# Pairing a minibinder with the strands of a BsuPI domain

An exposed β-strand poses an awkward chemical problem. Its backbone offers hydrogen bonds to almost any partner strand, so a binder must also suit the oily, polar and charged side chains around it. The target here, an intracellular proteinase inhibitor BsuPI domain-containing protein from a Nitrososphaerota archaeon, presented such strands to a 64-residue minibinder. All structures and binding effects below are model predictions, and none was measured in an experiment.

Target sequence: MKLNSNLKSGTLSFPHSPSDQLRITAVTTVGSSLHPLEKAPASNARLLDSSGNTLNKVAVNQQIQIVSDITNREDRDQPFSYLVQIQDSNGITLSLSWITGALSSNQALILSQSWMPKATGIYTAQIFVWQSIVNPNALSPSLTLQIPVT

Starting binder sequence: DYYRPEKLTPEKQSDNTWVVIAPENSLSVTVKAEYSDGTILTLTYDIPEEYRDEPFKLIIINEQ

In the starting model, the binder's first and fourth strands paired with the target between Arg23 and Ser32, while its sixth strand ran along target Lys8 to Phe14. Each trial was compared with the parent sequence, meaning the best design up to that point.

## The fourth and sixth strands

The first trial, E34A, was predicted to be neutral. Binder Glu34, in the fourth strand, formed a backbone hydrogen bond with target Arg23. Alanine kept that bond and rested against the arginine, suggesting that the pairing did not need an acidic side chain. The parent sequence stayed as it was.

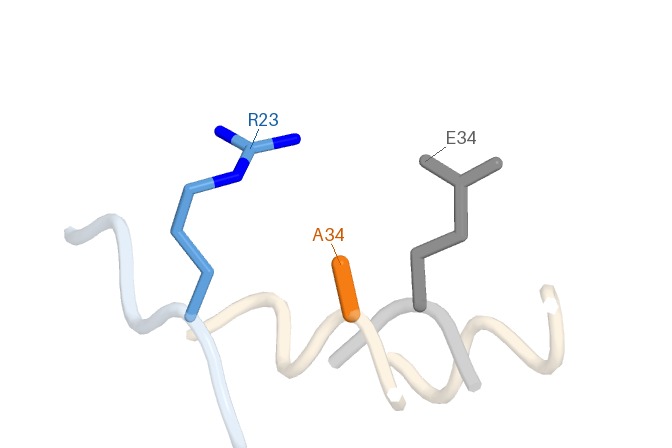
E34A beside target Arg23, with the old side chain in gray, the new one in orange and the target in blue. Here and below, any dashes link polar atoms that lie close in one sampled model; some don't hold up in repeat predictions, and the text doesn't count them.

L58A also ranked about level with the parent and was not kept. In the binder's sixth strand, Leu58 lay against target Gly10, Thr11 and Leu12, whereas alanine only grazed Gly10 and Leu12. Losing this much nonpolar contact often carries a cost, but the backbone bonds of the flanking binder residues may have been enough to hold the strand.

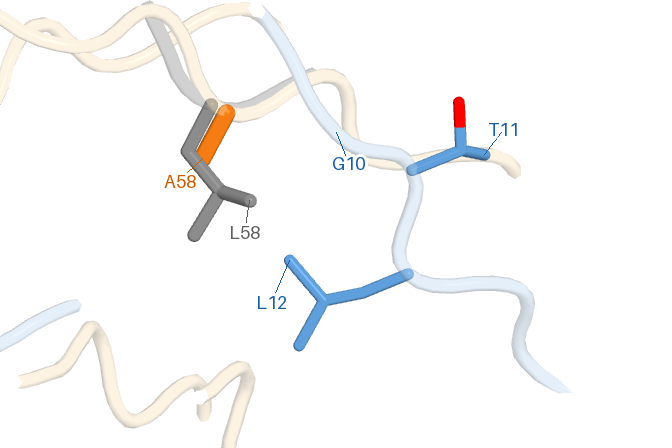
L58A with target Gly10, Thr11 and Leu12.

## The first strand near target Arg76

With R4T, the modelled interface improved. Binder Arg4 shared a backbone hydrogen bond with target Val30, but its positive charge sat close to that of target Arg76. Threonine preserved the bond and removed the likely repulsion, and its β-branched side chain is well suited to a strand. Nearby, binder Tyr2 gained contact with target Ser33, and binder Pro5 made a backbone hydrogen bond to target Asn137. This variant became the parent sequence.

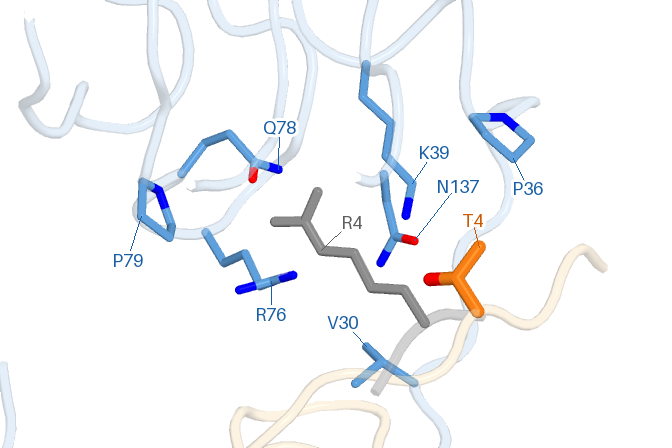
R4T among target residues including Val30, Arg76 and Asn137.

E6T was predicted to strengthen binding further, and it too was carried forward. In the new parent, binder Glu6 formed a salt bridge with target Arg76 and touched target Val30 and Gln131. Threonine gave those up, but kept a hydrogen bond to Gln131 and the backbone bond to target Thr28, against which it now packed. Binder Thr4 also settled against target Asn137. A compact, strand-favoring residue was apparently worth more here than an exposed charge pair.

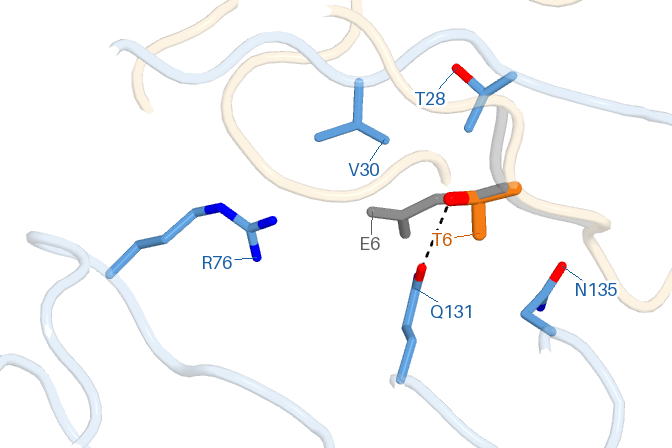
E6T with target Thr28, Val30, Arg76, Gln131 and Asn135.

## The patch around target Ile24

P10L ranked far worse, and proline was retained. Binder Pro10 sat in the loop after the first strand and leaned on target Ile24. The leucine variant could not be placed on the target with confidence, leaving no new contacts to interpret. Proline restricts the backbone, so a looser loop was one possible cause, though only a tentative one.

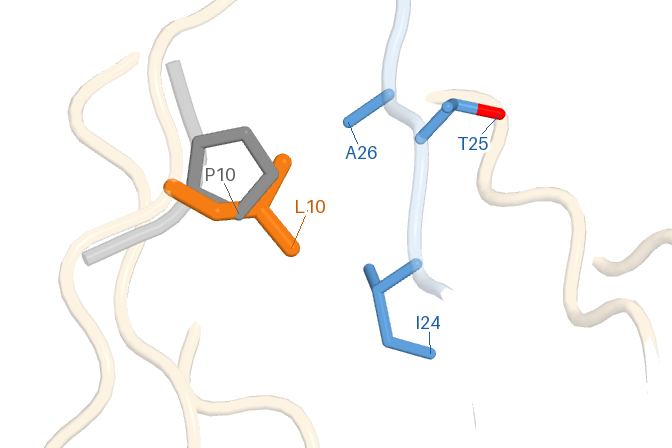
The P10L variant laid onto the parent's pose, with target Ile24, Thr25 and Ala26.

The predicted effect of W18A was negative, so it was discarded. From the binder's third strand, Trp18 covered target Leu22 and Ile24, while alanine made no lasting contact with the target. Binder Val31 picked up contact with Ile24, evidently without making up the difference. The broad indole ring probably helped by shielding these two aliphatic side chains from water.

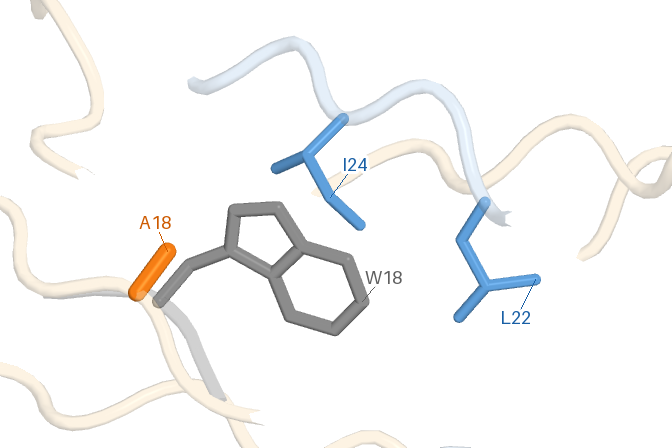
W18A opposite target Leu22 and Ile24.

## Along the paired strands and their turns

I61S left predicted binding essentially unchanged and was not adopted. Binder Ile61, in the sixth strand, touched target Thr11 and made backbone hydrogen bonds with target Leu12 and Phe14. Serine lost the side-chain contact but retained the bonds, which seemed to be what mattered here. The binder's tail shifted too, with Glu63 releasing target Ser13 and Phe14 as Asn62 and Gln64 reached target His16.

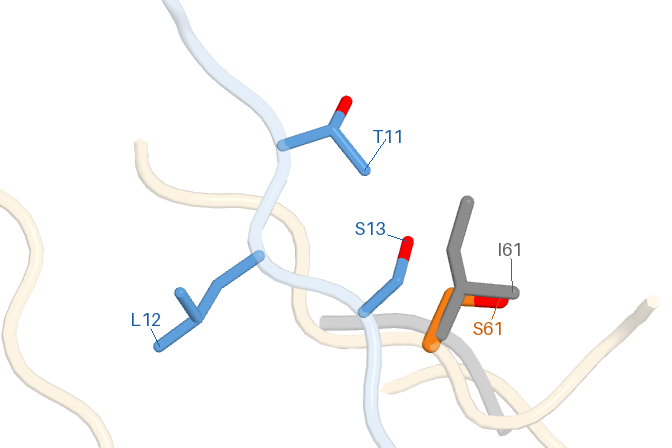
I61S alongside target Thr11, Leu12 and Ser13.

P5E and N25G, tried together, were predicted to be beneficial, and both entered the parent sequence. In the binder's first strand, Glu5 kept the backbone hydrogen bond that Pro5 had made to target Asn137. In the loop before its fourth strand, Gly25 kept the backbone pairing with target Gly31 but lost the additional hydrogen bond and packing that Asn25 had supplied.

These contacts did not explain the gain. Removing proline can let a strand adopt more regular geometry, and glycine can ease a tight turn, but neither mutation was tested alone, so the credit could not be divided.

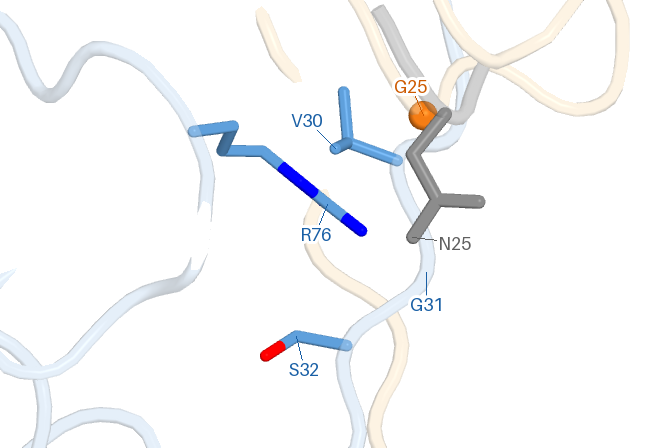
N25G with target Val30, Gly31, Ser32 and Arg76.

The combination of K7Y and Y51F made no clear difference to the ranking, and neither was kept. Binder Tyr7 preserved the backbone hydrogen bond from Lys7 to target Asn135 and added contact with target Val27, although binder Leu8 lost its own contact with that valine. Binder Phe51 lay against target Lys8 as Tyr51 had, without the hydroxyl. Even a new salt bridge between binder Glu54 and target Lys8 brought no net predicted benefit.

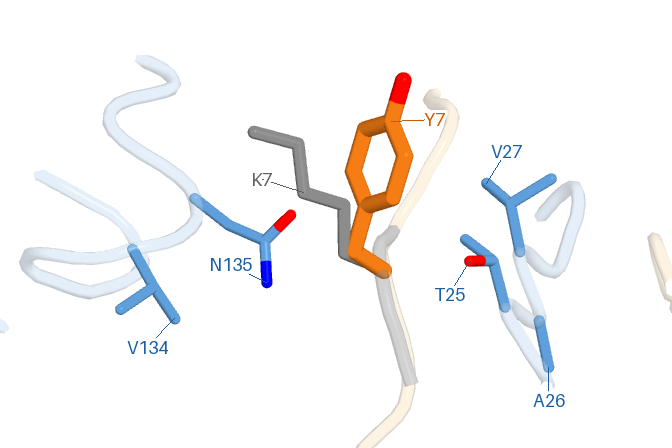
K7Y among target residues including Val27, Val134 and Asn135.

## The surfaces at target Ile24 and Leu12

P10L was tried again, now in the parent carrying Glu5 and Gly25, and this time it was predicted to be neutral. Binder Leu10 reached target Thr25 as well as Ile24, while binder Ser28 lost its backbone bond with target Thr29. Proline was therefore not indispensable. The earlier failure may have depended on the surrounding sequence or reflected uncertainty in the prediction. With nothing gained, Pro10 remained.

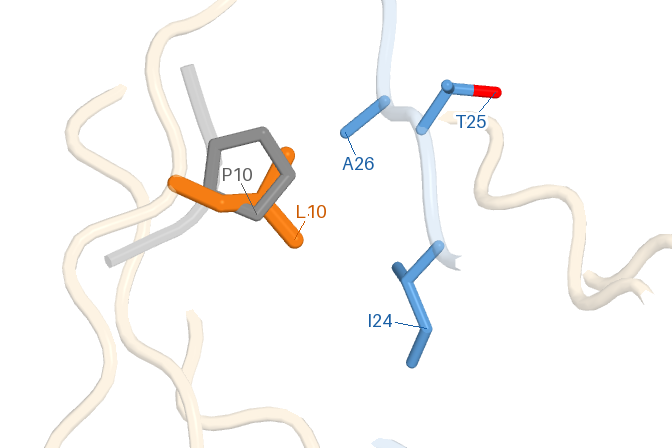
P10L next to target Ile24, Thr25 and Ala26.

Repeating I61S in this parent again produced little change in the ranking, and isoleucine stayed. Binder Ser61 held the backbone bonds to target Leu12 and Phe14 without touching Thr11, and the binder's tail lost hydrogen bonds to target His16 and Ser17. The agreement between the two backgrounds suggested that a hydrophobic side chain was optional here.

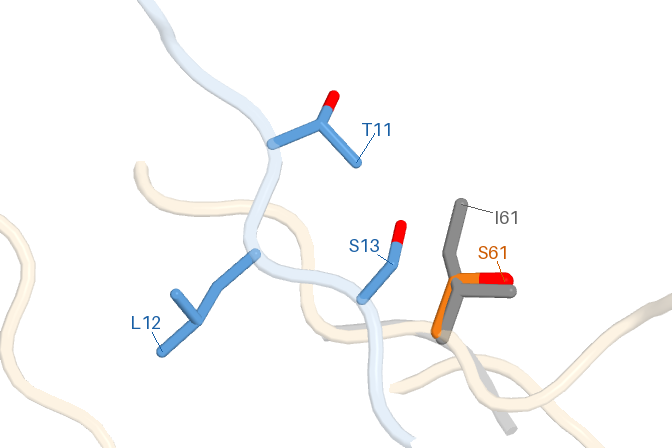
I61S with target Thr11, Leu12 and Ser13.

The predicted effect of L58A was likewise negligible on retesting, and the parent was unchanged. Binder Ala58 again only brushed target Gly10 and Leu12, where leucine had covered both along with Thr11. However snug it looked, that side chain appeared to add little to predicted binding.

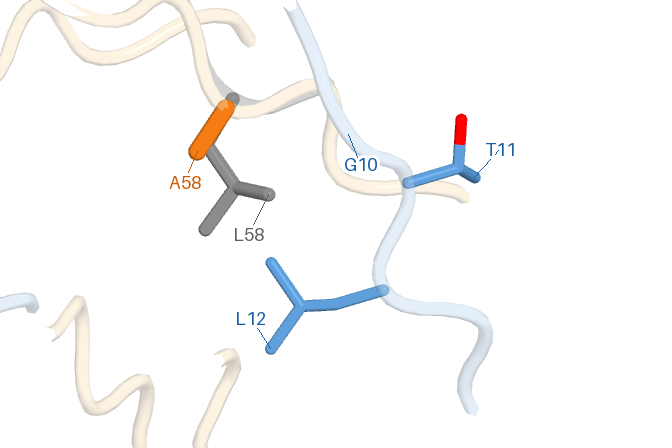
L58A facing target Gly10, Thr11 and Leu12.

## The binder's N-terminal end and other contacts

Y2I together with F56M was predicted to be strongly deleterious, and the pair was rejected. Binder Tyr2 paired through its backbone with target Ser32 and spread across target Ser33, Leu34, His35 and Pro36. Binder Phe56, in the sixth strand, lay over target Lys8, Ser9 and Gly10. The variant had no reliable bound position. Each mutation removed a flat aromatic ring that could cover a stretch of chain, and either or both might have been responsible.

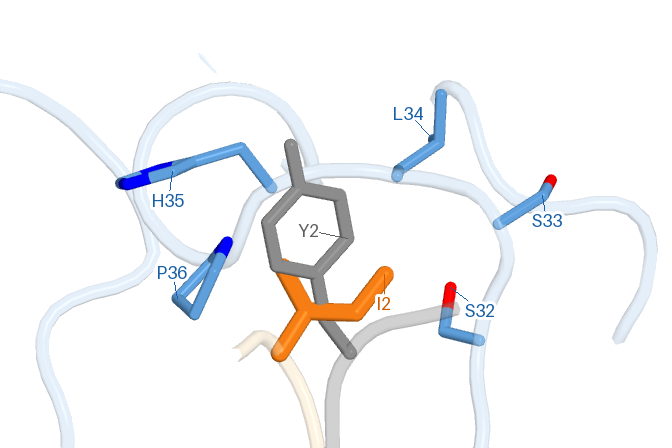
The Y2I variant laid onto the parent's pose, with target Ser32 through Pro36.

T4S was predicted to weaken binding, so threonine stayed. Binder Ser4 maintained the backbone bond with target Val30 but lost the packing of Thr4 against target Asn137. Serine is also uncharged, so avoiding repulsion from target Arg76 could not be all this position required. Threonine's extra methyl group probably contributed both contact and a stronger preference for strand geometry.

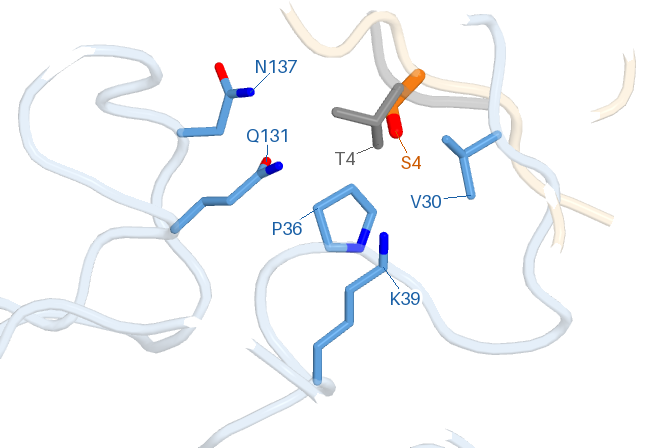
T4S among target residues including Val30, Gln131 and Asn137.

When Y2L was combined with Q64L, the design ranked far worse and was dropped. Again no trustworthy bound arrangement emerged. Binder Gln64, at the C-terminus, had only skimmed target His16, whereas binder Tyr2 had lain broadly across target Ser33 to Pro36. Since both double mutants replaced that tyrosine with an aliphatic residue, its loss was the likeliest shared cause, although it was never mutated alone.

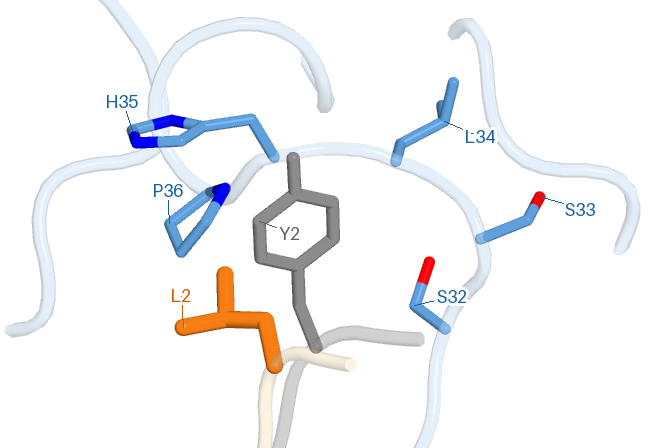
The Y2L variant laid onto the parent's pose, with target Ser32 through Pro36.

V20I ranked about the same as the parent and was not carried forward. In the binder's third strand, valine and isoleucine alike made only glancing contact with target Ala26. Binder Ile60 traded contact with target Ile24 for Leu12, but the added carbon at position 20 apparently found no useful space to fill.

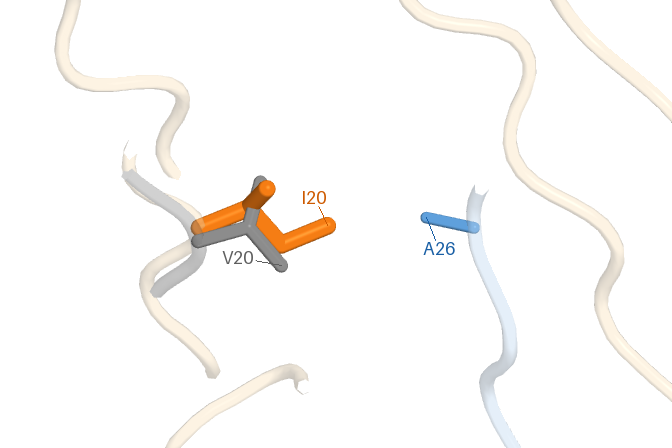
V20I near target Ala26.

## What this target wants from a binder

The best design carried R4T, P5E, E6T and N25G. It ranked far better than the starting binder, and its interface was predicted with confidence.

Final binder sequence: DYYTETKLTPEKQSDNTWVVIAPEGSLSVTVKAEYSDGTILTLTYDIPEEYRDEPFKLIIINEQ

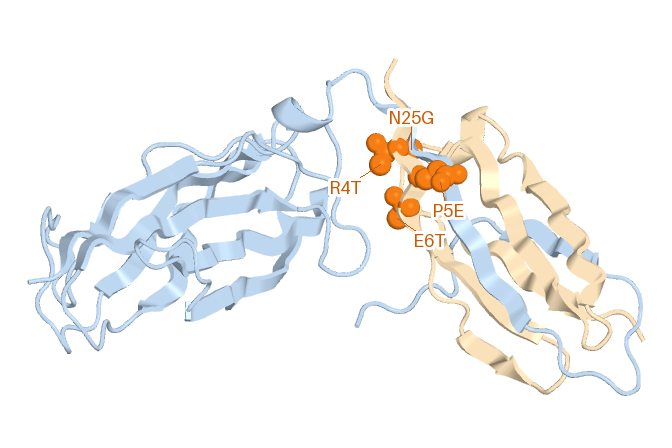
The final complex, with the target in pale blue, the binder in pale orange and the side chains that differ from the start as orange spheres.

The predictions favored backbone pairing through the binder's first, fourth and sixth strands, with the clearest side-chain preferences in the first. Threonine suited binder position 4, between target Val30 and Asn137, and position 6, beside target Thr28 and Gln131. Glu5 and Gly25 were favored as a pair. A large hydrophobic residue, tryptophan here, was preferred at binder position 18 over target Leu22 and Ile24. Tyrosine at binder position 2 looked worth preserving, as did phenylalanine at 56 on weaker evidence, though both were changed only in double mutants.

The predictions argued against a positive charge at binder position 4 near target Arg76, against trimming that position to serine, and against uncovering target Leu22 and Ile24. Binder positions 34, 58 and 61 each tolerated a small residue, while extra bulk at 20 offered no predicted gain and leucine at 10 was neutral at best. Salt bridges were no guarantee of a better ranking, and at binder position 6 the models preferred a short side chain that fitted the strand.